Engineer: An isoleucine on a target helix sits at the center of this site. The target is the carboxysome shell and ethanolamine utilization microcompartment protein CcmL/EutN, from an unclassified Psychrobacillus.

Its sequence is: MSQAIGMIETIGLVGSIEAADAMIKSANVTLIKQEMIDGGIVTVIVQGDVGAVQAAVEAGQDAAKRVGQLLGAHVIPRPDHSVYDMIEPLDYNKQVESETPPKPLRTKAVKPIEPPSTDS

The starting 64-residue minibinder is: QSSESKKKLLEFFYNNEIFAYEQLYKIRKNADDDDDEYKEKRAAYKKELIELLIILAKKIKDLQ

Here is the predicted structure of the unmutated complex.
């Protein structure tokens, strides 16, 4: 049986941390990704059994709402292969080549010692 | 909650701690940029990063 995917989108990191904490503590799900993009939008992705993911997302969105920064919450009970293609390794940052100012941007500068191959 | 789930959550908190410190370092390094337009956004982001560090420290302590 394929595993479900749960996603919480927040404005800012505090909301994403509160959501992730609540999700992991409320259900048997695995945190598989945290993605940060321009504008301070943070997405936290968990995986697990459909019922567990539904419970986790409900708890996570409630936690994010309490800090006032929830953008969205999603459950994909049977994600197709295109959803899995969108889940990238945590050491990849999609905003890498932007002339983005040095304000809220990428996660770390540590990773680019070996370009993962096609980071042009 | 399994011990493996607790370990992964701790790792998640630690990674966010590292990120917050690096972001604060970048803000301090670029504080000489004379960017009046970004002044309020930068101050708000710095405040968010500090709040995040306080929250993470508490969550890490509670989880151990």
């Amino acid at each position: 049986m394929s595993q479900a995917i749960g996603m919480i989108e927040t404005i800012g990191l505090v909301g994403s941390i509160e959501a992730a904490d609540a999700m992991i503590k409320s259900a048997n799900v695995t945190l598989i990704k945290q993605e940060m993009i321009d504008g301070g939008i943070v997405t936290v992705i968990v995986q697990g059994d459909v019922g567990a993911v539904q419970a986790a997302v409900e708890a996570g969105q409630d936690a994010a709402k309490r800090v006032g920064q929830l953008l969205g919450a999603h459950v994909i009970p049977r994600p197709d292969h295109s959803v899995y293609d969108m889940i990238e390794p945590l050491d990849y940052n999609k905003q890498v080549e932007s002339e983005t100012p040095p304000k809220p941007l990428r996660t770390k500068a540590v990773k680019p010692i070996e370009p993962p191959s096609t980071d042009s | 909650q399994s011990s493996e789930s607790k370990k992964k959550l701790l790792e998640f908190f630690y990674n966010n701690e590292i990120f917050a410190y690096e972001q604060l370092y970048k803000i301090r390094k670029n504080a000489d940029d004379d960017d009046d337009e970004y002044k309020e956004k930068r101050a708000a982001y710095k405040k968010e990063l500090i709040e995040l560090l306080i929250i993470l420290a508490k969550k890490i302590k509670d989880l151990q």

Analyst: Every structure and outcome here is computed rather than measured. That isoleucine, target Ile17, meets Phe12, Phe13 and Asn16 on the binder's first helix, and Leu52, Leu56 and Lys59 on its second.

Engineer: Replaced residues are always the binder's, and their contacts the target's. Glu22, on the first helix, has no stable partner. Does Glu22 to Arg diminish binding?

Analyst: No, predicted binding is undiminished. Arginine finds no partner either, and the starting design remains our baseline, the best so far.

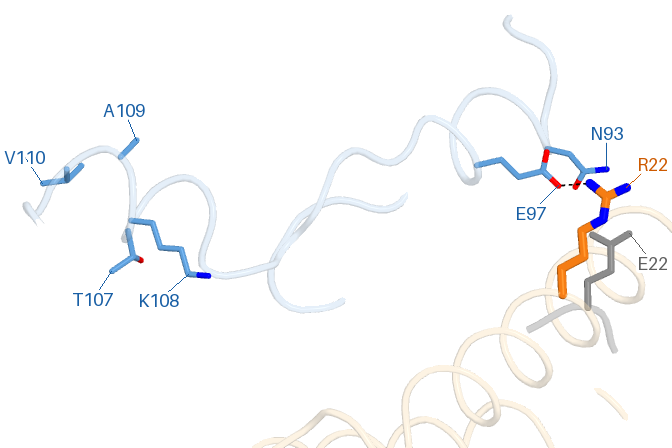
Glu22 to Arg near target Glu97 and Lys108, with the old side chain gray, the new orange and target residues blue. Only one of the repeated predictions is pictured each time, with dashes for its possible hydrogen bonds; the description keeps to bonds found in a majority of the models.

Engineer: Phe19 rests on Leu13 and Met36, while Gln23 is free. Is Phe19 to Leu with Gln23 to Glu worse than the baseline?

Analyst: No, it is modelled as equivalent and is not kept. Neither new residue holds a contact, so the ring's packing seems dispensable here.

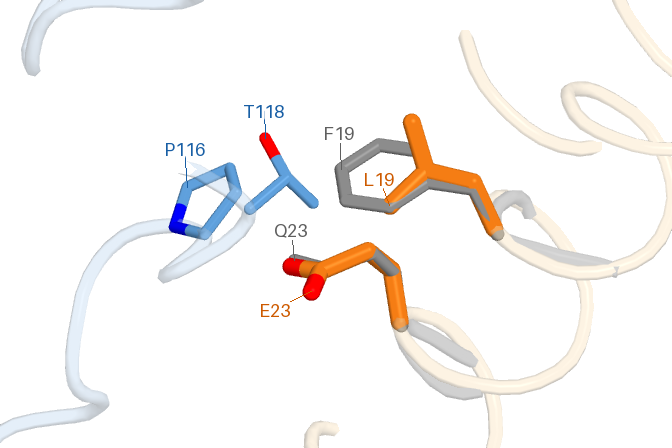
Phe19 to Leu and Gln23 to Glu, overlaid near target Pro116 and Thr118.

Engineer: Next come Ile18 to Leu, Phe19 to Trp and Lys59 to Asn. Ile18 is unengaged, while Lys59 lies against Ile17 and forms salt bridges with Glu18 and Asp21. Gain or loss?

Analyst: A large predicted loss, with no reliable pose. Removing the salt bridges could explain it, as could tryptophan's bulk.

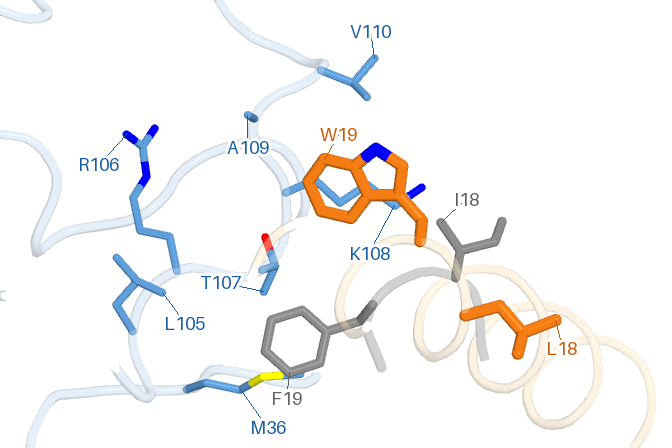
Phe19 to Trp and Ile18 to Leu, overlaid near target Met36 and Leu105.

Engineer: Lys8 grazes Thr30, Lys26 grazes Pro102, and Lys41 is free. Do Lys8 to Arg, Lys26 to Ile and Lys41 to Arg strengthen or weaken the complex?

Analyst: They strengthen the modelled complex and enter the baseline. Arg8 settles on Thr30, Ile26 has no partner, Arg41 brushes Pro101, and binder Phe19 leaves Met36. The Thr30 contact may help, but no replacement is isolated.

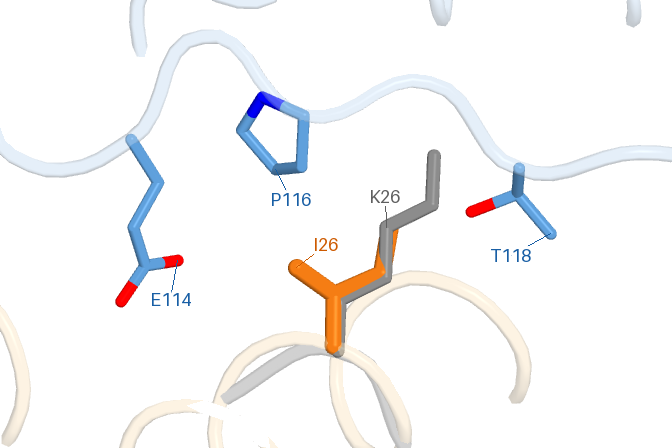
Lys26 to Ile, overlaid near target Glu114 and Pro116.

Engineer: Phe12 nestles among Ile17, Ala20, Leu31 and Gln34, Phe19 now meets Tyr92 and Gln95, and Glu37 is free. Do Phe12 to Asp, Phe19 to Trp and Glu37 to Lys diminish binding?

Analyst: Yes, predicted binding falls sharply, leaving no credible pose. Burying aspartate's charge in a mostly nonpolar pocket is a likely cause, though Trp19 is again a suspect.

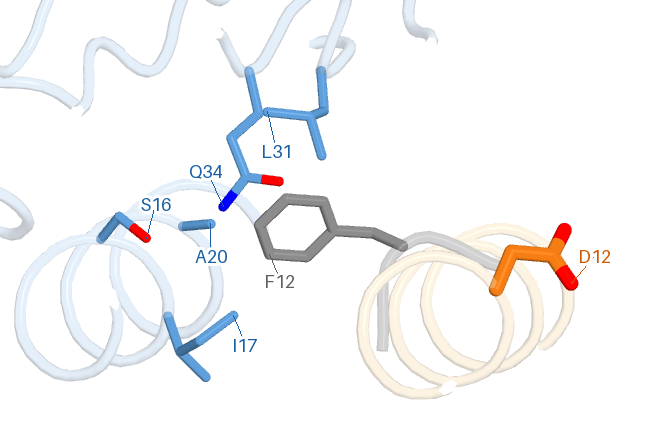
Phe12 to Asp, overlaid near target Ile17, Ala20 and Leu31.

Engineer: Gln1 touches Asn28, Leu9 touches Ile24 and Lys25, and Ile55 touches Val14. Is a variant with Gln1 to Arg, Leu9 to His and Ile55 to Leu worse?

Analyst: Yes, it is predicted to be worse. His9 keeps both partners and hydrogen-bonds to Asp21, and Leu55 adds Ile17 and Glu18. But Arg1 is unattached and binder Arg8 loses Thr30. Those losses, or histidine's polarity, may outweigh the additions.

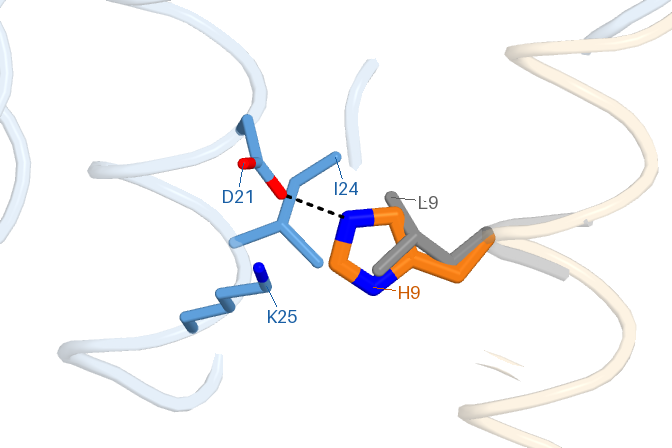
Leu9 to His, overlaid near target Asp21, Ile24 and Lys25.

Engineer: This round has Gln23 to Val, Arg42 to Tyr and Tyr45 to Met. Only Arg42 reaches the target, brushing Ile113. Gain or loss?

Analyst: A heavy computed loss, without a dependable pose. The sparse contacts don't explain it.

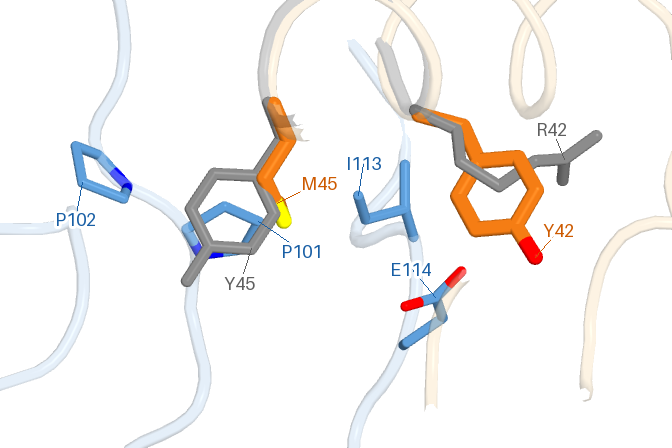
Tyr45 to Met and Arg42 to Tyr, overlaid near target Pro101 and Ile113.

Engineer: Does Phe12 to Met, in the pocket by Ile17 and Leu31, strengthen or weaken the complex?

Analyst: It strengthens the predicted complex and is kept. Methionine retains the ring's partners, while binder Arg8 gains a hydrogen bond to Leu31's backbone and binder Leu9 reaches Ala20. A slimmer, flexible hydrophobe probably lets the helix seat better.

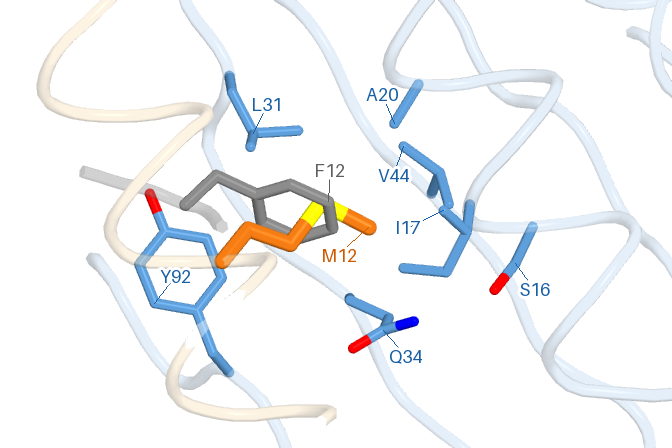
Phe12 to Met among target Ile17, Ala20, Leu31 and Gln34.

Engineer: Asp35, in the binder's connecting loop, has no partner. Does Asp35 to Gly diminish binding?

Analyst: No, computed binding is about level, likely because glycine makes no contact either. The baseline stands.

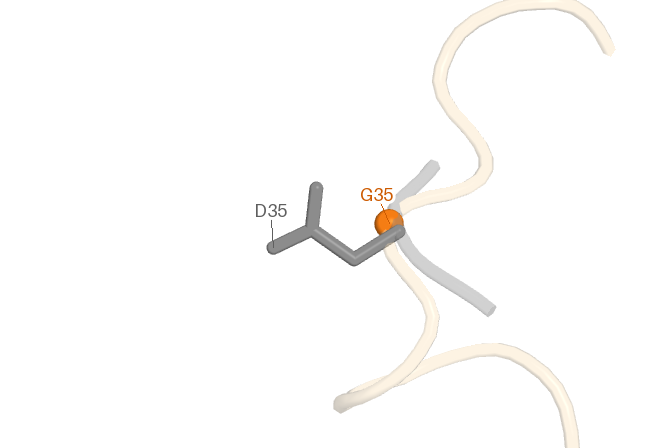
Asp35 to Gly, with no target residue close enough to draw.

Engineer: Tyr38, on the second helix, skims Arg106. Is Tyr38 to Glu worse?

Analyst: No, it is predicted to be equivalent and is set aside. Glutamate loses that faint contact, which apparently contributes little.

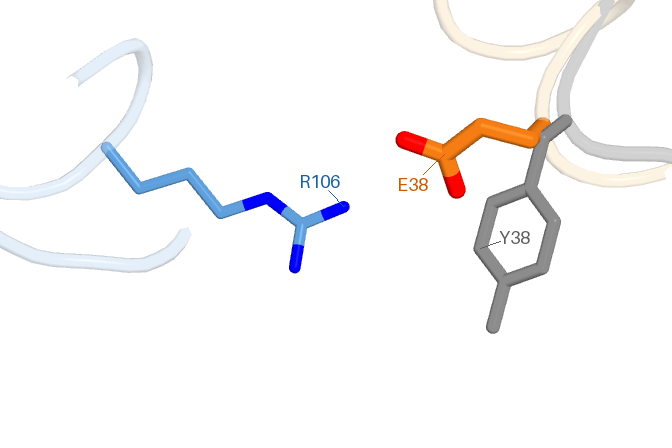
Tyr38 to Glu, overlaid near target Arg106.

Engineer: Ser5 lightly touches Ile24 and Val29, while Lys29 and Asp35 are free. Are Ser5 to Asp, Lys29 to Pro and Asp35 to Glu a gain or a loss?

Analyst: A large modelled loss, with the binder's placement uncertain. Proline may disrupt the first helix, or aspartate may sit poorly beside nonpolar residues.

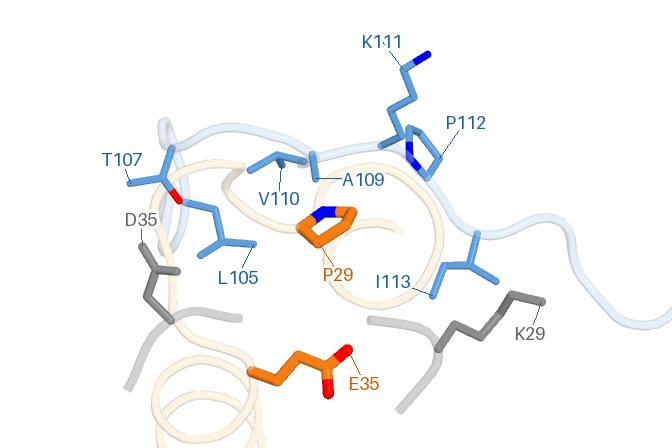
Lys29 to Pro and Asp35 to Glu, overlaid near target Val110 and Pro112.

Engineer: Leu52 lies against Leu13 and Val14. Does Leu52 to Gln strengthen or weaken the complex?

Analyst: It greatly weakens the predicted complex, and no convincing pose remains. This greasy patch probably cannot satisfy a polar amide.

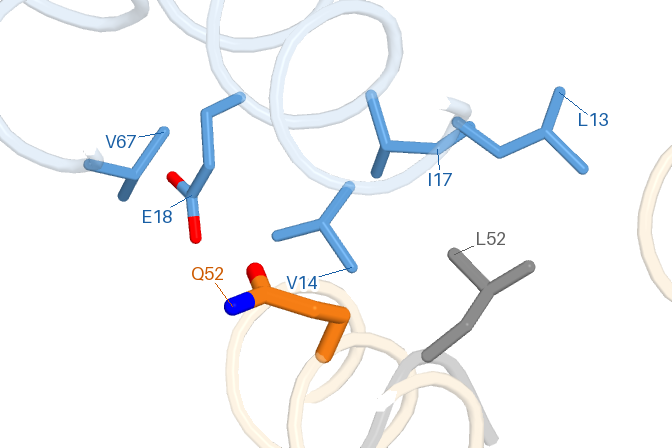
Leu52 to Gln, overlaid near target Leu13, Val14 and Ile17.

Engineer: Arg42 is now free, Tyr45 grazes Pro101, and Glu48 grazes Gly12, Leu13 and Val14. Do Arg42 to Ile, Tyr45 to Phe and Glu48 to Ser diminish binding?

Analyst: Yes, expected binding drops steeply. With no trustworthy pose and three replacements, the cause is unresolved.

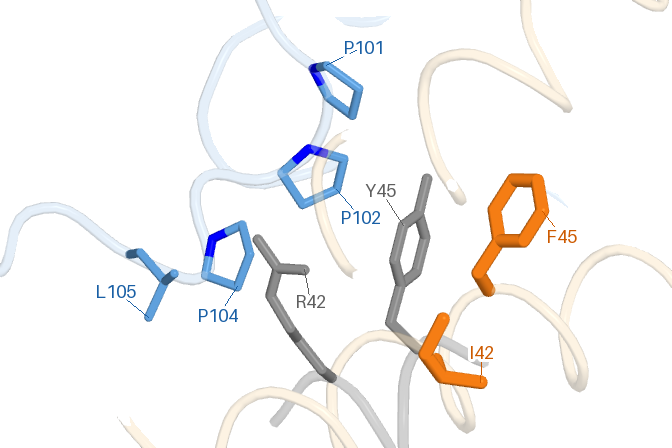
Arg42 to Ile and Tyr45 to Phe, overlaid near target Pro101 and Pro104.

Engineer: Is Glu48 to Val alone, at that same light contact, worse than the baseline?

Analyst: Yes, far worse in the prediction. Valine holds no contact. In the starting design, Glu48 hydrogen-bonds to Leu13's backbone, so it may cap the beginning of the target helix, which valine cannot do and serine may be too short to do. That is tentative, since the baseline lacks this bond.

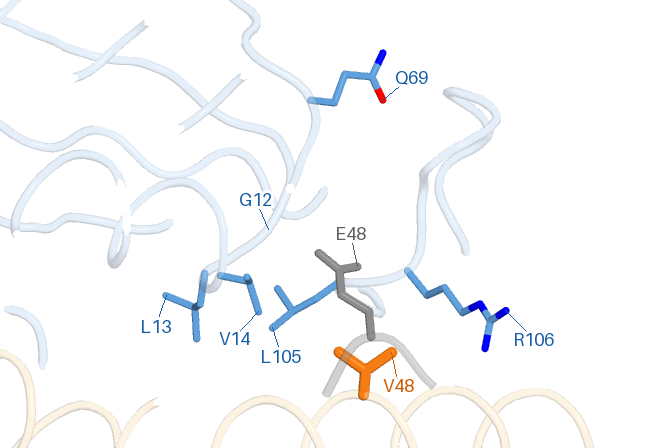
Glu48 to Val beside target Gly12, Leu13 and Val14.

Engineer: Leu9 now covers Ala20, Asp21 and Ile24, and Leu63 skims Lys25. Are Leu9 to Asp and Leu63 to Phe a gain or a loss?

Analyst: A large predicted loss, with no settled pose. Aspartate plausibly sacrifices hydrophobic packing and repels target Asp21, though Phe63 may contribute.

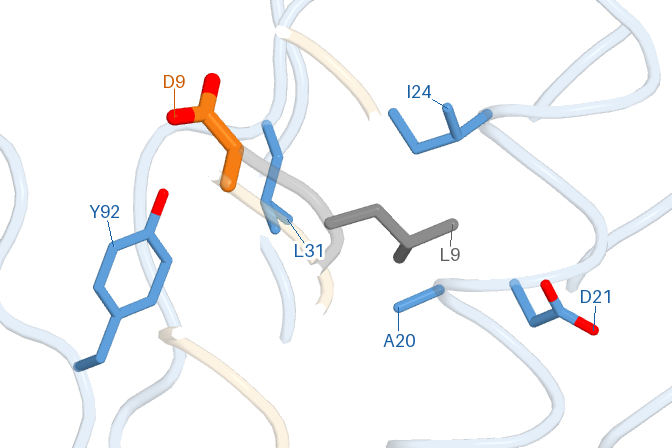
Leu9 to Asp, overlaid near target Ala20, Asp21 and Ile24.

Engineer: Glu11 leans on Tyr92, and Gln23 brushes Pro101 and Pro102. Do Glu11 to Arg and Gln23 to Glu strengthen or weaken the complex?

Analyst: They severely weaken the modelled complex, leaving its geometry uncertain. Glu23 is tolerated in the second round, so suspicion falls on the charge reversal at position 11, although the baseline differs.

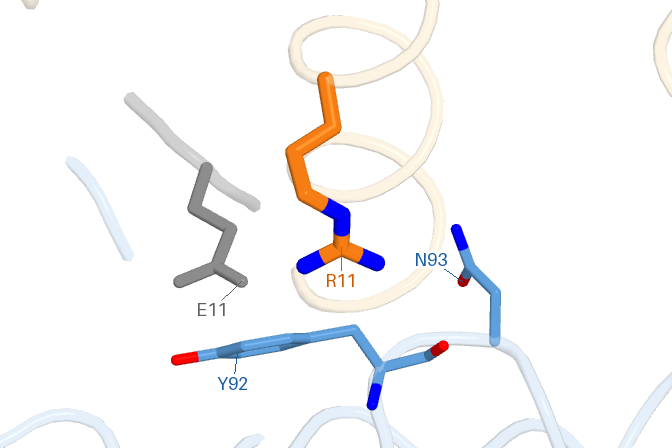
Glu11 to Arg, overlaid near target Tyr92 and Asn93.

Engineer: Met12 contacts Ile17, Ala20, Leu31 and Gln34, and Lys29 is free. Do Met12 to Leu and Lys29 to Gln diminish binding?

Analyst: No, predicted binding is enhanced, and both carry forward. Leu12 keeps all but Ala20, Gln29 is free, and binder Glu51 gains Val14. Leucine may fit the pocket with less flexibility to lose, but its effect is not isolated.

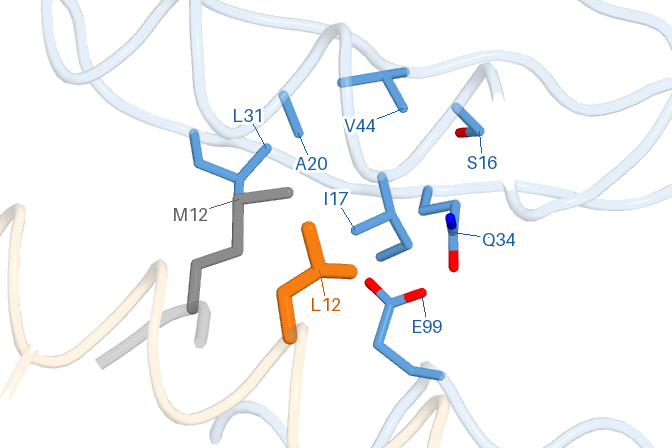
Met12 to Leu among target Ile17, Leu31 and Gln34.

Engineer: Tyr38 now rests on Val110 and hydrogen-bonds to its backbone, while Gln1 and Arg42 are free. Is a variant with Gln1 to Ser, Tyr38 to Glu and Arg42 to His worse?

Analyst: No, it is computed to be better and becomes the baseline. Ser1 and Glu38 have no stable partners, while His42 lies against Pro104 in a shifted pose. A ring against proline may help, though the credit cannot be divided.

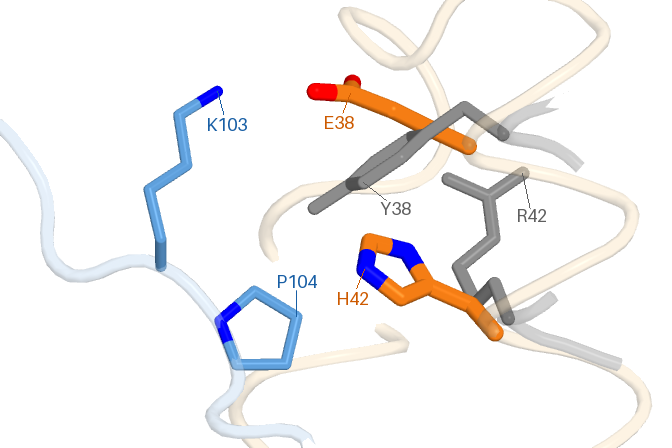
Tyr38 to Glu and Arg42 to His, overlaid near target Lys103 and Pro104.

Engineer: Which design is best overall?

Analyst: That one, predicted to bind far better than the start. It carries Ser1, Arg8, Leu12, Ile26, Gln29, Glu38, Arg41 and His42: SSSESKKRLLELFYNNEIFAYEQLYIIRQNADDDDDEEKERHAAYKKELIELLIILAKKIKDLQ

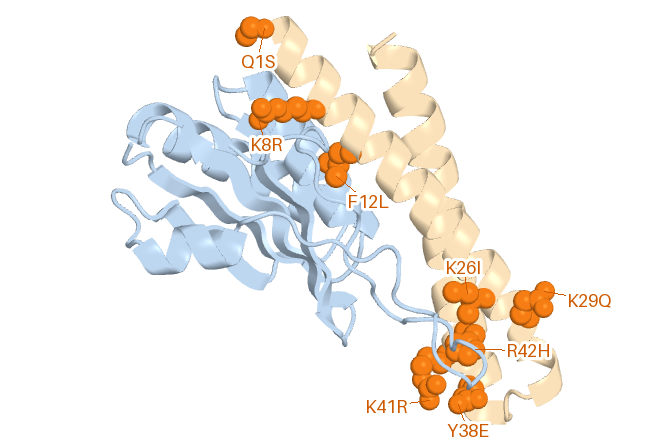
The final complex, with the target pale blue, the binder pale orange and side chains that differ from the start as orange spheres.

Engineer: What does this target want from a binder?

Analyst: The predictions favor a hydrophobic face around target Ile17, with leucine or methionine at binder position 12 and leucine at 52 and probably 9. Binder Phe13, Ile55 and Leu56 complete that face.

Around it, they favor binder Glu48 near target Leu13. With less direct evidence, they favor binder Lys59 against Glu18 and Asp21, Arg8 on Thr30, and Asn16 bonded to Gln34. Binder Gln23, Ile26, His42 and Tyr45 meet the target's proline-rich loop, though those contacts vary between poses.

The predictions argue against glutamine at binder position 52 and valine at 48. From combined replacements only, they also disfavor aspartate at 9 or 12, arginine at 11, tryptophan at 19, proline at 29 and giving up Tyr45.